The difficulty with this site is that it asks for two kinds of chemistry at once. It is built mostly from helices, and along them acidic side chains and a few lysines sit close beside small greasy patches and one exposed aromatic ring. A binder has to answer the charges without wetting the patches, and fill the patches without stranding a charge. The target was the putative catalytic core domain of an archaeal MazG-type NTP pyrophosphohydrolase, and the binder was a nanobody. Structures and outcomes alike were computed, not measured, so experiments might tell a different story.

The target sequence was: MVRNEREIKELKEELLKITGFIADFGTDREFNDEDVKFSTDVTDALSWVLEEISTEHFRSNAYLNIANLKKLAEKIEKRTGRKLEDYE

The starting nanobody was: QVQLVESGGGLVQPGGSLRLSCVDSRSISRRRFSNWYRQAPGKERELVAALNYFGNTNYADSVKGRFTISRDNAKNTVYLQMRDLKPEDTAVYYCNLKTFRYPYDSPWGQGTQVTVSS

The predicted pose of the binder on its target:
């Protein structure tokens, strides 16, 4: 079971309103609050679910930056000899 | 009320360089994304370069290594530095500056024409 579309849209719009207010009028300290950063990431994920962001774009370094995650994994493989593809 | 003004386009020979500028009249300093798009005749508008607020950049494969997006917060201006220009870069270039409040819904400006021909 997943949340219905209306519920997803309502949460997204609430977060955008609050984080947008902080972004537009807040100090750098207020905007760099950990909850603001987390909420921004959540709104991006909800927008992807709502098909407002394509999967290709969402996977890019504009959002998830999967290429960098893979790079970090390769660094670990070289250091430890463990393989990501064998990891369960 | 939002006014985006692109400038810096022109006619240039292959291998040449141009720097495009995008100025936003709004007083809001923080942008979720600062993007450049282009549209060649008969083609759809395509994303060329993106800069998010946190400094991450993304480029179309066709321009990687040749184009650089940057931002000058003091001037409220976003730049696209284009080097090693090719005839296929000929297009109208548009900036699109998205806020944290409206990260997906932003008006377009008139654009600036870039023409690369010998």
């Amino acid at each position: 079971m997943v949340r219905n579309e209306r519920e997803i849209k309502e949460l997204k719009e609430e977060l955008l309103k609050i984080t947008g207010f902080i972004a537009d009028f807040g100090t750098d300290r207020e905007f760099n609050d950990e909850d603001v950063k987390f909420s921004t990431d959540v709104t991006d994920a909800l927008s992807w679910v709502l098909e407002e962001i394509s999967t290709e774009h969402f996977r890019s370094n504009a959002y998830l930056n999967i290429a960098n995650l893979k790079k970090l994994a390769e660094k670990i493989e070289k250091r430890t000899g463990r393989k990501l593809e064998d990891y369960e | 009320q939002v006014q985006l003004v692109e400038s810096g386009g022109g006619l240039v020979q292959p291998g040449g360089s141009l720097r495009l500028s995008c100025v936003d009249s709004r007083s809001i300093s923080r942008r979720r994304f600062s993007n450049w798009y282009r549209q060649a005749p008969g083609k759809e508008r395509e994303l060329v370069a993106a800069l998010n607020y946190f400094g991450n950049t993304n480029y179309a494969d066709s321009v990687k290594g040749r184009f650089t997006i940057s931002r000058d917060n003091a001037k409220n201006t976003v730049y696209l530095q284009m080097r090693d220009l090719k005839p296929e870069d000929t297009a109208v270039y548009y900036c699109n500056l998205k806020t944290f409040r409206y990260p997906y819904d932003s008006p377009w400006g008139q654009g600036t024409q870039v023409t690369v021909s010998s």

Residues are numbered sequentially along each chain as shown, so the nanobody numbers do not follow an antibody scheme.

In the starting model, all three binder loops took part. From CDR1, Arg30 paired with the target's Asp28 and Arg32 with its Asp44, while Phe33 rested on Tyr63. From CDR2, Tyr53 covered the target's Phe31. From CDR3, Phe100 sat among Ala23, Phe31 and Thr40, Arg101 paired with Glu13, and Tyr104 lay against Ser47 and Ile53. That was our first baseline.

We began in CDR2. Our calculations indicated that Phe54→Glu favored complex formation with the target. Phe54 had made no steady contact there, whereas Glu54 formed a salt bridge with the target's Lys37. Opposite charges meeting probably explains the gain. Nearby, Tyr53 also came to rest on Thr40, though Tyr104 lost a hydrogen bond to Ser47. Glu54 joined the baseline.

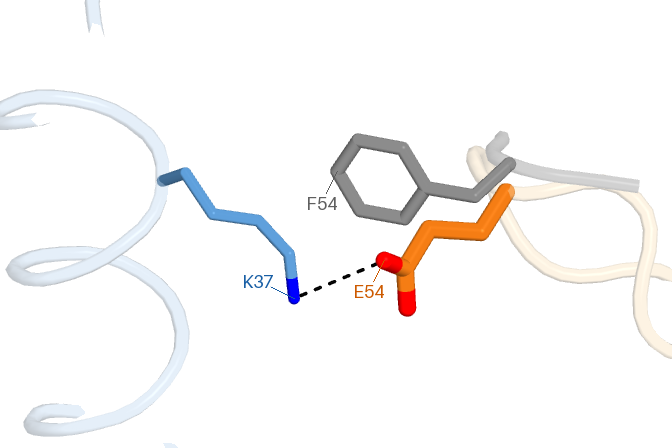
Phe54→Glu beside the target's Lys37, with the old side chain in gray, the new one in orange and the target in blue. Dashes in these pictures mark polar contacts in a single prediction; the text follows the consensus of the predictions, so the two can differ.

The next step was one residue back. Following Tyr53→Lys, the target was predicted to be bound far worse than by the baseline. Tyr53 had lain against the target's Phe31 and Thr40, and the model could not place Lys53 with any confidence. A likely reason is that a flexible, charged chain is a poor replacement for an aromatic ring against Phe31. Tyr53 stayed.

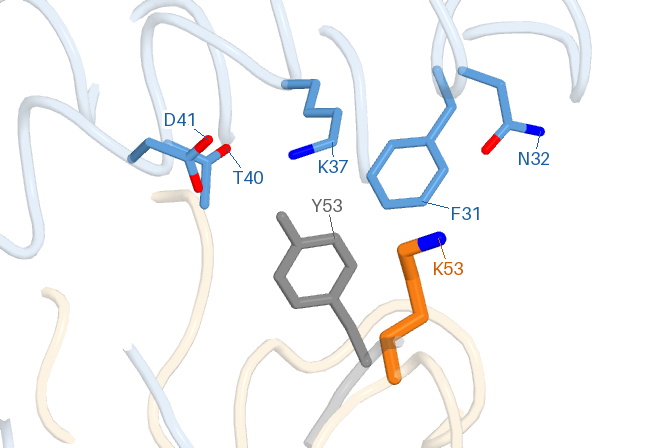
Tyr53→Lys, with the target's Phe31, Asn32, Lys37, Thr40 and Asp41.

Then came a double substitution, in CDR1 and CDR3. Arg32→Gly with Ser106→Thr made predicted binding weaker. Arg32 had paired with the target's Asp44 and hydrogen-bonded to the backbone of Thr40; glycine has no side chain to do either. Ser106 had no steady contact before, and Thr106 was not placed reliably. The lost charge pair may be the cause, but the two changes were not separated. The baseline was unchanged.

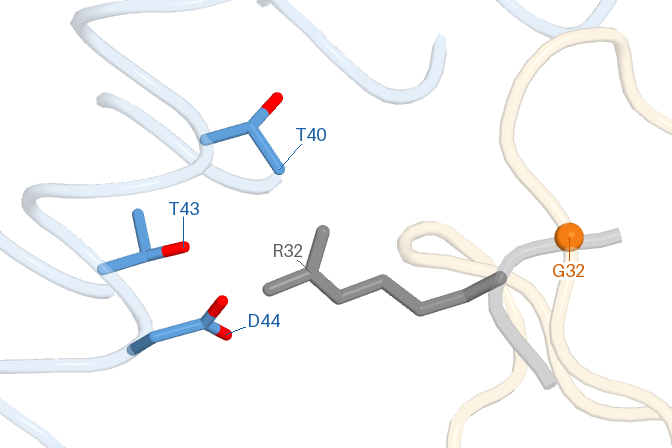
Arg32→Gly, the variant laid onto the earlier design's pose, with the target's Thr40, Thr43 and Asp44.

We turned to the other end of the interface, in CDR3. Our calculations indicated that Arg101→His disfavored complex formation with the target. Arg101 had formed a salt bridge with the target's Glu13 and lain along Lys17, while His101 had no dependable position. Histidine is shorter and often uncharged, so it probably answers Glu13 less well. We kept Arg101.

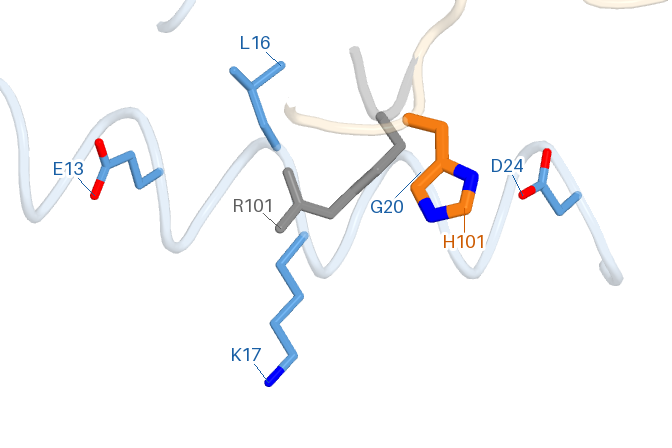
Arg101→His, with the target's Glu13, Leu16, Lys17, Gly20 and Asp24.

Back in CDR1, following Arg30→Tyr, the target was predicted to be bound about as well as by the baseline. Arg30 had paired with Asp28, hydrogen-bonded to the backbone of Ala23, Gly26 and Thr27, and rested on Ala23 and Phe31. Tyr30 gave up the charge but still lay on Ala23 and Phe31 and hydrogen-bonded to Asp28. Those retained contacts may be why little changed. With no gain, Arg30 remained.

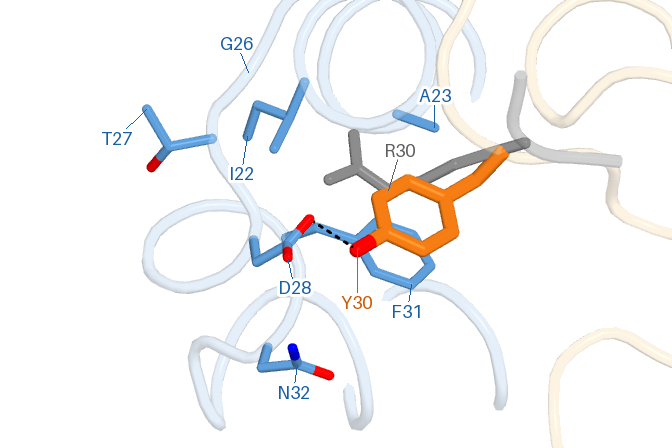
Arg30→Tyr, with the target's Ile22, Ala23, Gly26, Thr27, Asp28, Phe31 and Asn32.

Two residues earlier in the same loop, Ile28→Leu made predicted binding no different. Ile28 had rested on the target's Asp24, and Leu28 only grazed it. In this model Tyr104 also came away from Ser47 and Ile53, which might have been expected to cost something, so the contacts do not fully explain the tie. Ile28 was retained.

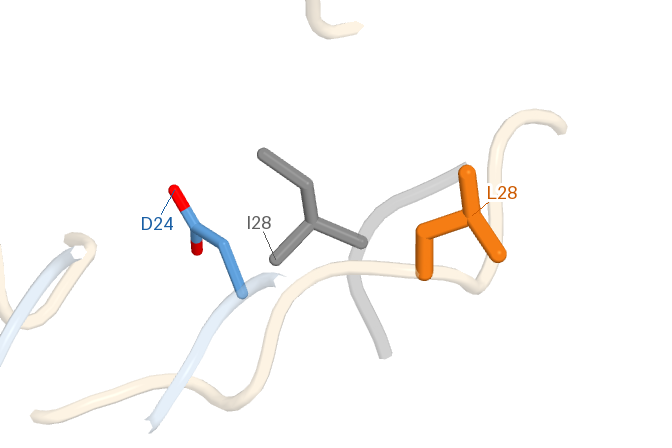
Ile28→Leu, with the target's Asp24.

That brought us to Tyr104 itself, in CDR3. Our calculations indicated that Tyr104→Phe favored complex formation with the target. Tyr104 had rested on Ser47 and Ile53; Phe104 covered both and reached Glu52 as well. The hydroxyl no longer had a hydrogen bond in the baseline, so removing it perhaps spared a polar group with no partner. Elsewhere, Asn58 settled on Ser60, while Asn56 lost a hydrogen bond to the backbone of Asn61. Phe104 was carried forward.

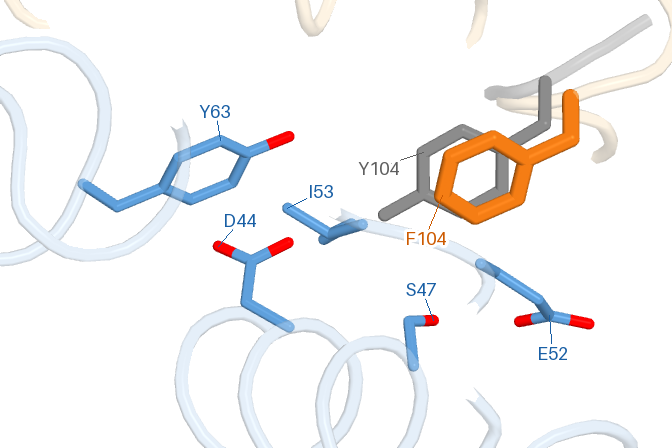
Tyr104→Phe, with the target's Asp44, Ser47, Glu52, Ile53 and Tyr63.

The following step was at the start of CDR3. Following Lys98→Glu, the target was predicted to be bound better than by the baseline. Yet neither Lys98 nor Glu98 had a steady contact with the target. The shifts elsewhere pointed, if anything, the other way: Arg32 lost a hydrogen bond to Thr43, Phe100 left Thr40, and the binder's Asp61 came near the target's Glu56, a like charge. The contacts do not explain this gain. Glu98 entered the baseline all the same.

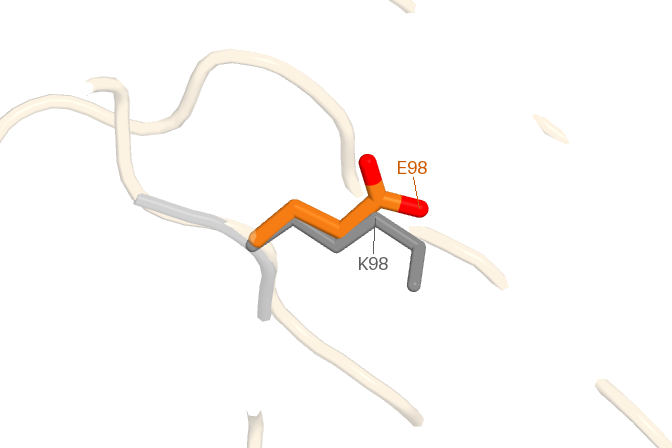
Lys98→Glu, with no target residue close enough to be drawn.

Now we returned to position 32, this time with a single change. Arg32→Ser made predicted binding much weaker. Arg32 had paired with Asp44 and hydrogen-bonded to the backbone of Thr40, but Ser32 had no steady contact, and the whole pose shifted. Arg30 left Ala23 and Phe31 and turned to Asp24. Serine is small and uncharged, so the loss of a positive charge facing Asp44 probably mattered. Arg32 stayed in place.

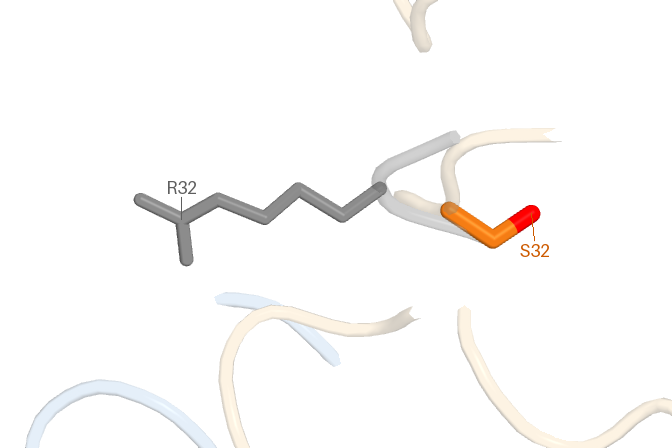
Arg32→Ser, the old binder laid onto the new pose, with no target residue close enough to be drawn.

In the same loop, our calculations indicated that Ser29→Thr was neutral toward complex formation with the target. Ser29 had hydrogen-bonded to the target's Asp24, and Thr29 made no steady contact. That hydrogen bond presumably contributed little. Ser29 was kept.

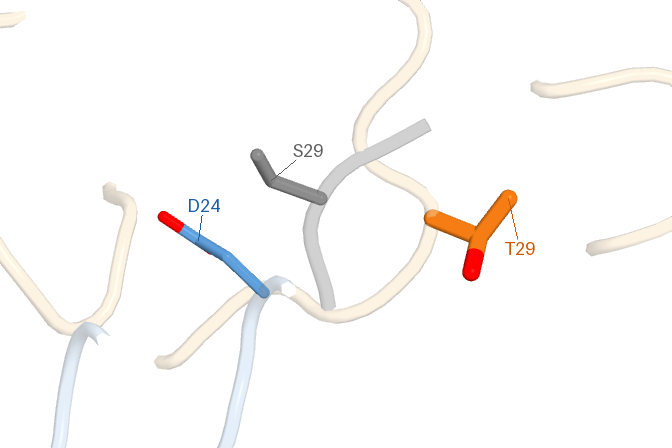
Ser29→Thr, with the target's Asp24.

Next door, we tried a second replacement for Arg30. Following Arg30→Asp, the target was predicted to be bound far worse than by the baseline. Arg30 had paired with Asp28, hydrogen-bonded to the backbone of Ala23 and Gly26, and rested on Ala23 and Phe31. Asp30 held none of this. Tyrosine had been tolerated here, so the arginine charge is not indispensable; an acid near Asp28, however, would likely be repelled. Arg30 remained.

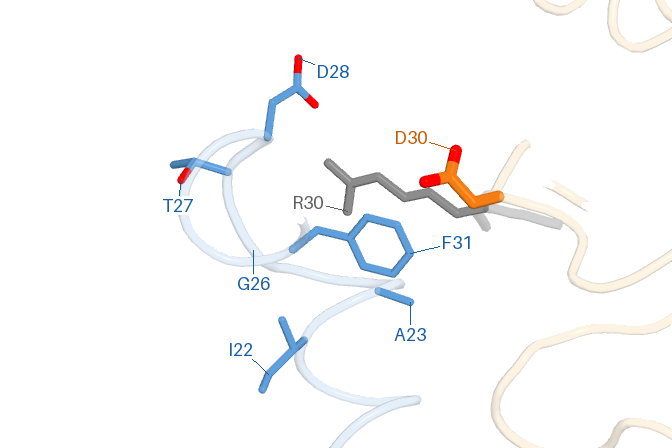
Arg30→Asp, with the target's Ile22, Ala23, Gly26, Thr27, Asp28 and Phe31.

Then two CDR3 aromatics changed together. Phe100→Leu with Phe104→Gln made predicted binding much weaker. Phe100 had covered Ala23 and Phe31; Leu100 lay on Thr19 and Ala23 instead. Phe104 had rested on Ser47, Glu52 and Ile53, which Gln104 only skimmed. Arg32 lost its hydrogen bond to the Thr40 backbone, and Tyr53 left Thr40. Losing two aromatic rings at once is a plausible cause, but this step cannot say which mattered more. The baseline held.

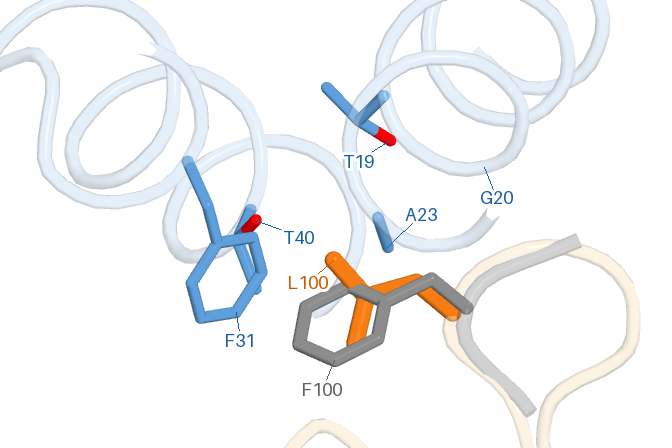
Phe100→Leu, with the target's Thr19, Gly20, Ala23, Phe31 and Thr40.

The next step took position 100 alone. Our calculations indicated that Phe100→Ile strongly disfavored complex formation with the target. Ile100 still lay on Ala23 and Phe31 and added Thr19 and Gly20, so it was not short of neighbors. But Arg32 and Tyr53 again lost their contacts with Thr40, and Glu54 lost its salt bridge with Lys37. Isoleucine is greasy but not aromatic, which suggests that the flat ring itself was important. Phe100 stayed.

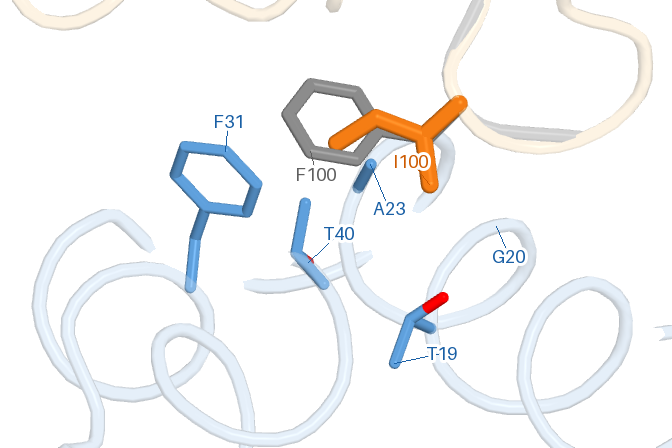
Phe100→Ile, with the target's Thr19, Gly20, Ala23, Phe31 and Thr40.

Position 104 also had its turn alone. Following Phe104→Thr, the target was predicted to be bound about as well as by the baseline. Phe104 had covered Ser47, Glu52 and Ile53, and Thr104 just brushed Glu52. Meanwhile, Arg32 gained a hydrogen bond to Thr43 and Phe100 moved onto Thr40, which may have made up for the loss. Phe104 was retained.

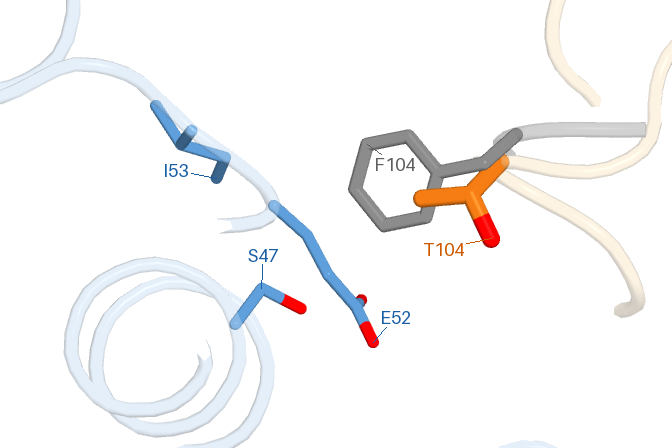
Phe104→Thr, with the target's Ser47, Glu52 and Ile53.

Another pair followed, one in CDR1 and one in CDR3. Phe33→Val with Arg101→Lys made predicted binding much weaker. Phe33 had rested on Ala62 and Tyr63, and Val33 kept only Tyr63. Lys101 still lay along Lys17 but lost the salt bridge with Glu13. A smaller side chain and a broken charge pair could both have contributed, and this step does not separate them. Neither was adopted.

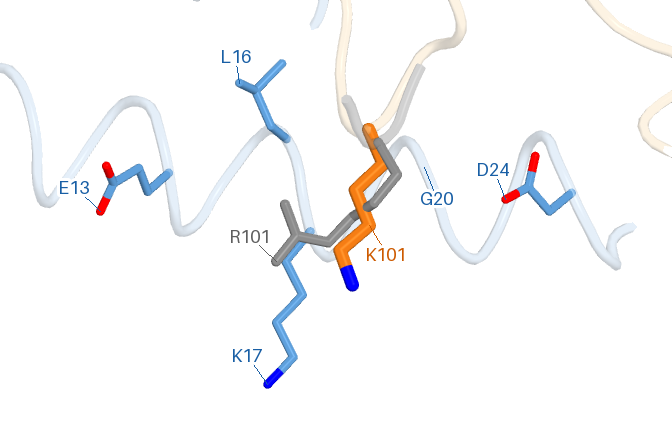
Arg101→Lys, with the target's Glu13, Leu16, Lys17, Gly20 and Asp24.

Two more substitutions came as a pair. Our calculations indicated that Arg32→Lys with Thr99→Ser favored complex formation with the target. Lys32 kept the salt bridge with Asp44 but gave up the hydrogen bond to the Thr40 backbone. Neither Thr99 nor Ser99 had a steady contact. The preserved charge pair fits with Lys32 being accepted, but the contacts do not show where the gain came from, and neither change can claim it. Both went into the baseline.

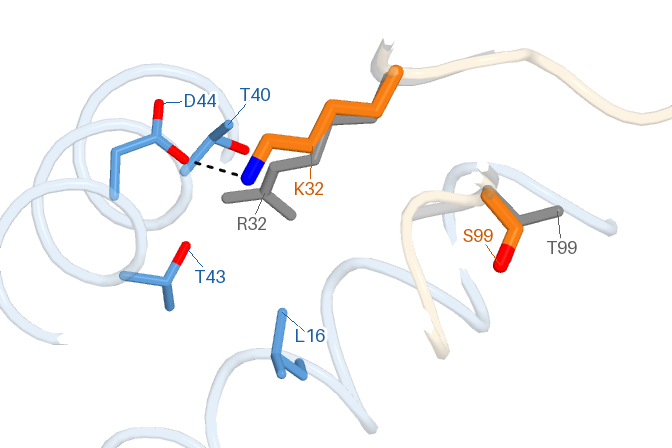
Arg32→Lys and Thr99→Ser, with the target's Leu16, Thr40, Thr43 and Asp44.

Position 33 was then examined by itself. Following Phe33→Ala, the target was predicted to be bound worse than by the baseline. Phe33 had rested on Ala62 and Tyr63, and Ala33 reached neither. Lys32 did settle on Thr40, and Glu98 hydrogen-bonded to Tyr63, but Glu54 came near Asp41, a like charge. Alanine is probably too small to fill the space. Phe33 stayed.

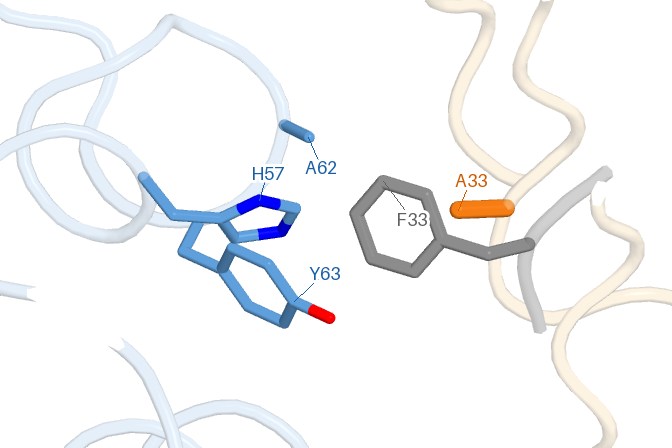
Phe33→Ala, with the target's His57, Ala62 and Tyr63.

We also repeated an earlier substitution on the newer baseline. Ser29→Thr made predicted binding no different. Both side chains merely grazed the target's Asp24, so there was little contact to gain or lose. Ser29 remained.

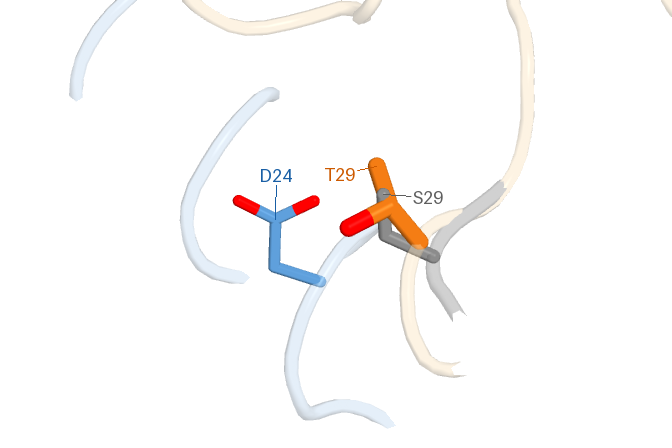
Ser29→Thr on the later baseline, with the target's Asp24.

The overall best was therefore the design carrying Glu54, Phe104, Glu98, Lys32 and Ser99, predicted to bind far better than the starting nanobody: QVQLVESGGGLVQPGGSLRLSCVDSRSISRRKFSNWYRQAPGKERELVAALNYEGNTNYADSVKGRFTISRDNAKNTVYLQMRDLKPEDTAVYYCNLESFRYPFDSPWGQGTQVTVSS

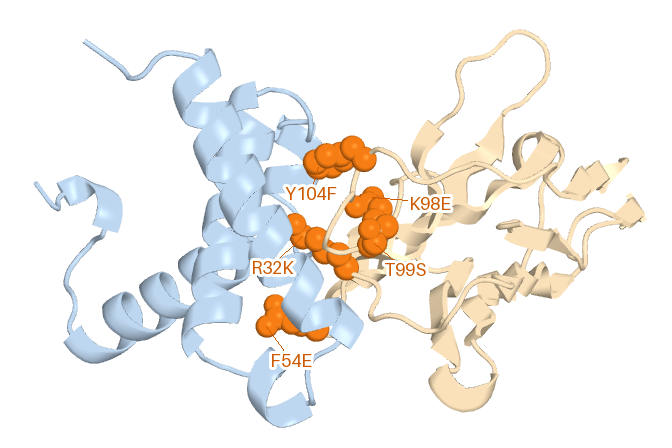
The whole final complex, target pale blue and binder pale orange, with side chains that differ from the start as orange spheres.

So what did this target want from a binder? The predictions favored positive charge facing its acids. Position 32 needed a lysine or arginine for Asp44; serine failed there alone, and glycine failed in a pair. Position 101 favored arginine for Glu13: histidine was worse, and lysine was tested only alongside another change. Position 30 accepted arginine or tyrosine near Asp28, but not aspartate. In the other direction, an acid at position 54 suited Lys37.

Between those charges, the predictions favored aromatic rings: Phe100 over Ala23, Phe31 and Thr40, Tyr53 over Phe31 and Thr40, and Phe33 against Ala62 and Tyr63. Isoleucine at 100, lysine at 53 and alanine at 33 were all predicted to cost binding. Position 104 was more forgiving, with phenylalanine preferred to tyrosine but threonine about equal to phenylalanine. Positions 28 and 29 hardly responded to the conservative swaps tried. Glutamate at 98 helped for reasons the contacts leave open. What to avoid, then, is an acid beside Asp28, an uncharged residue opposite Asp44, and trimming the rings at 33 and 100.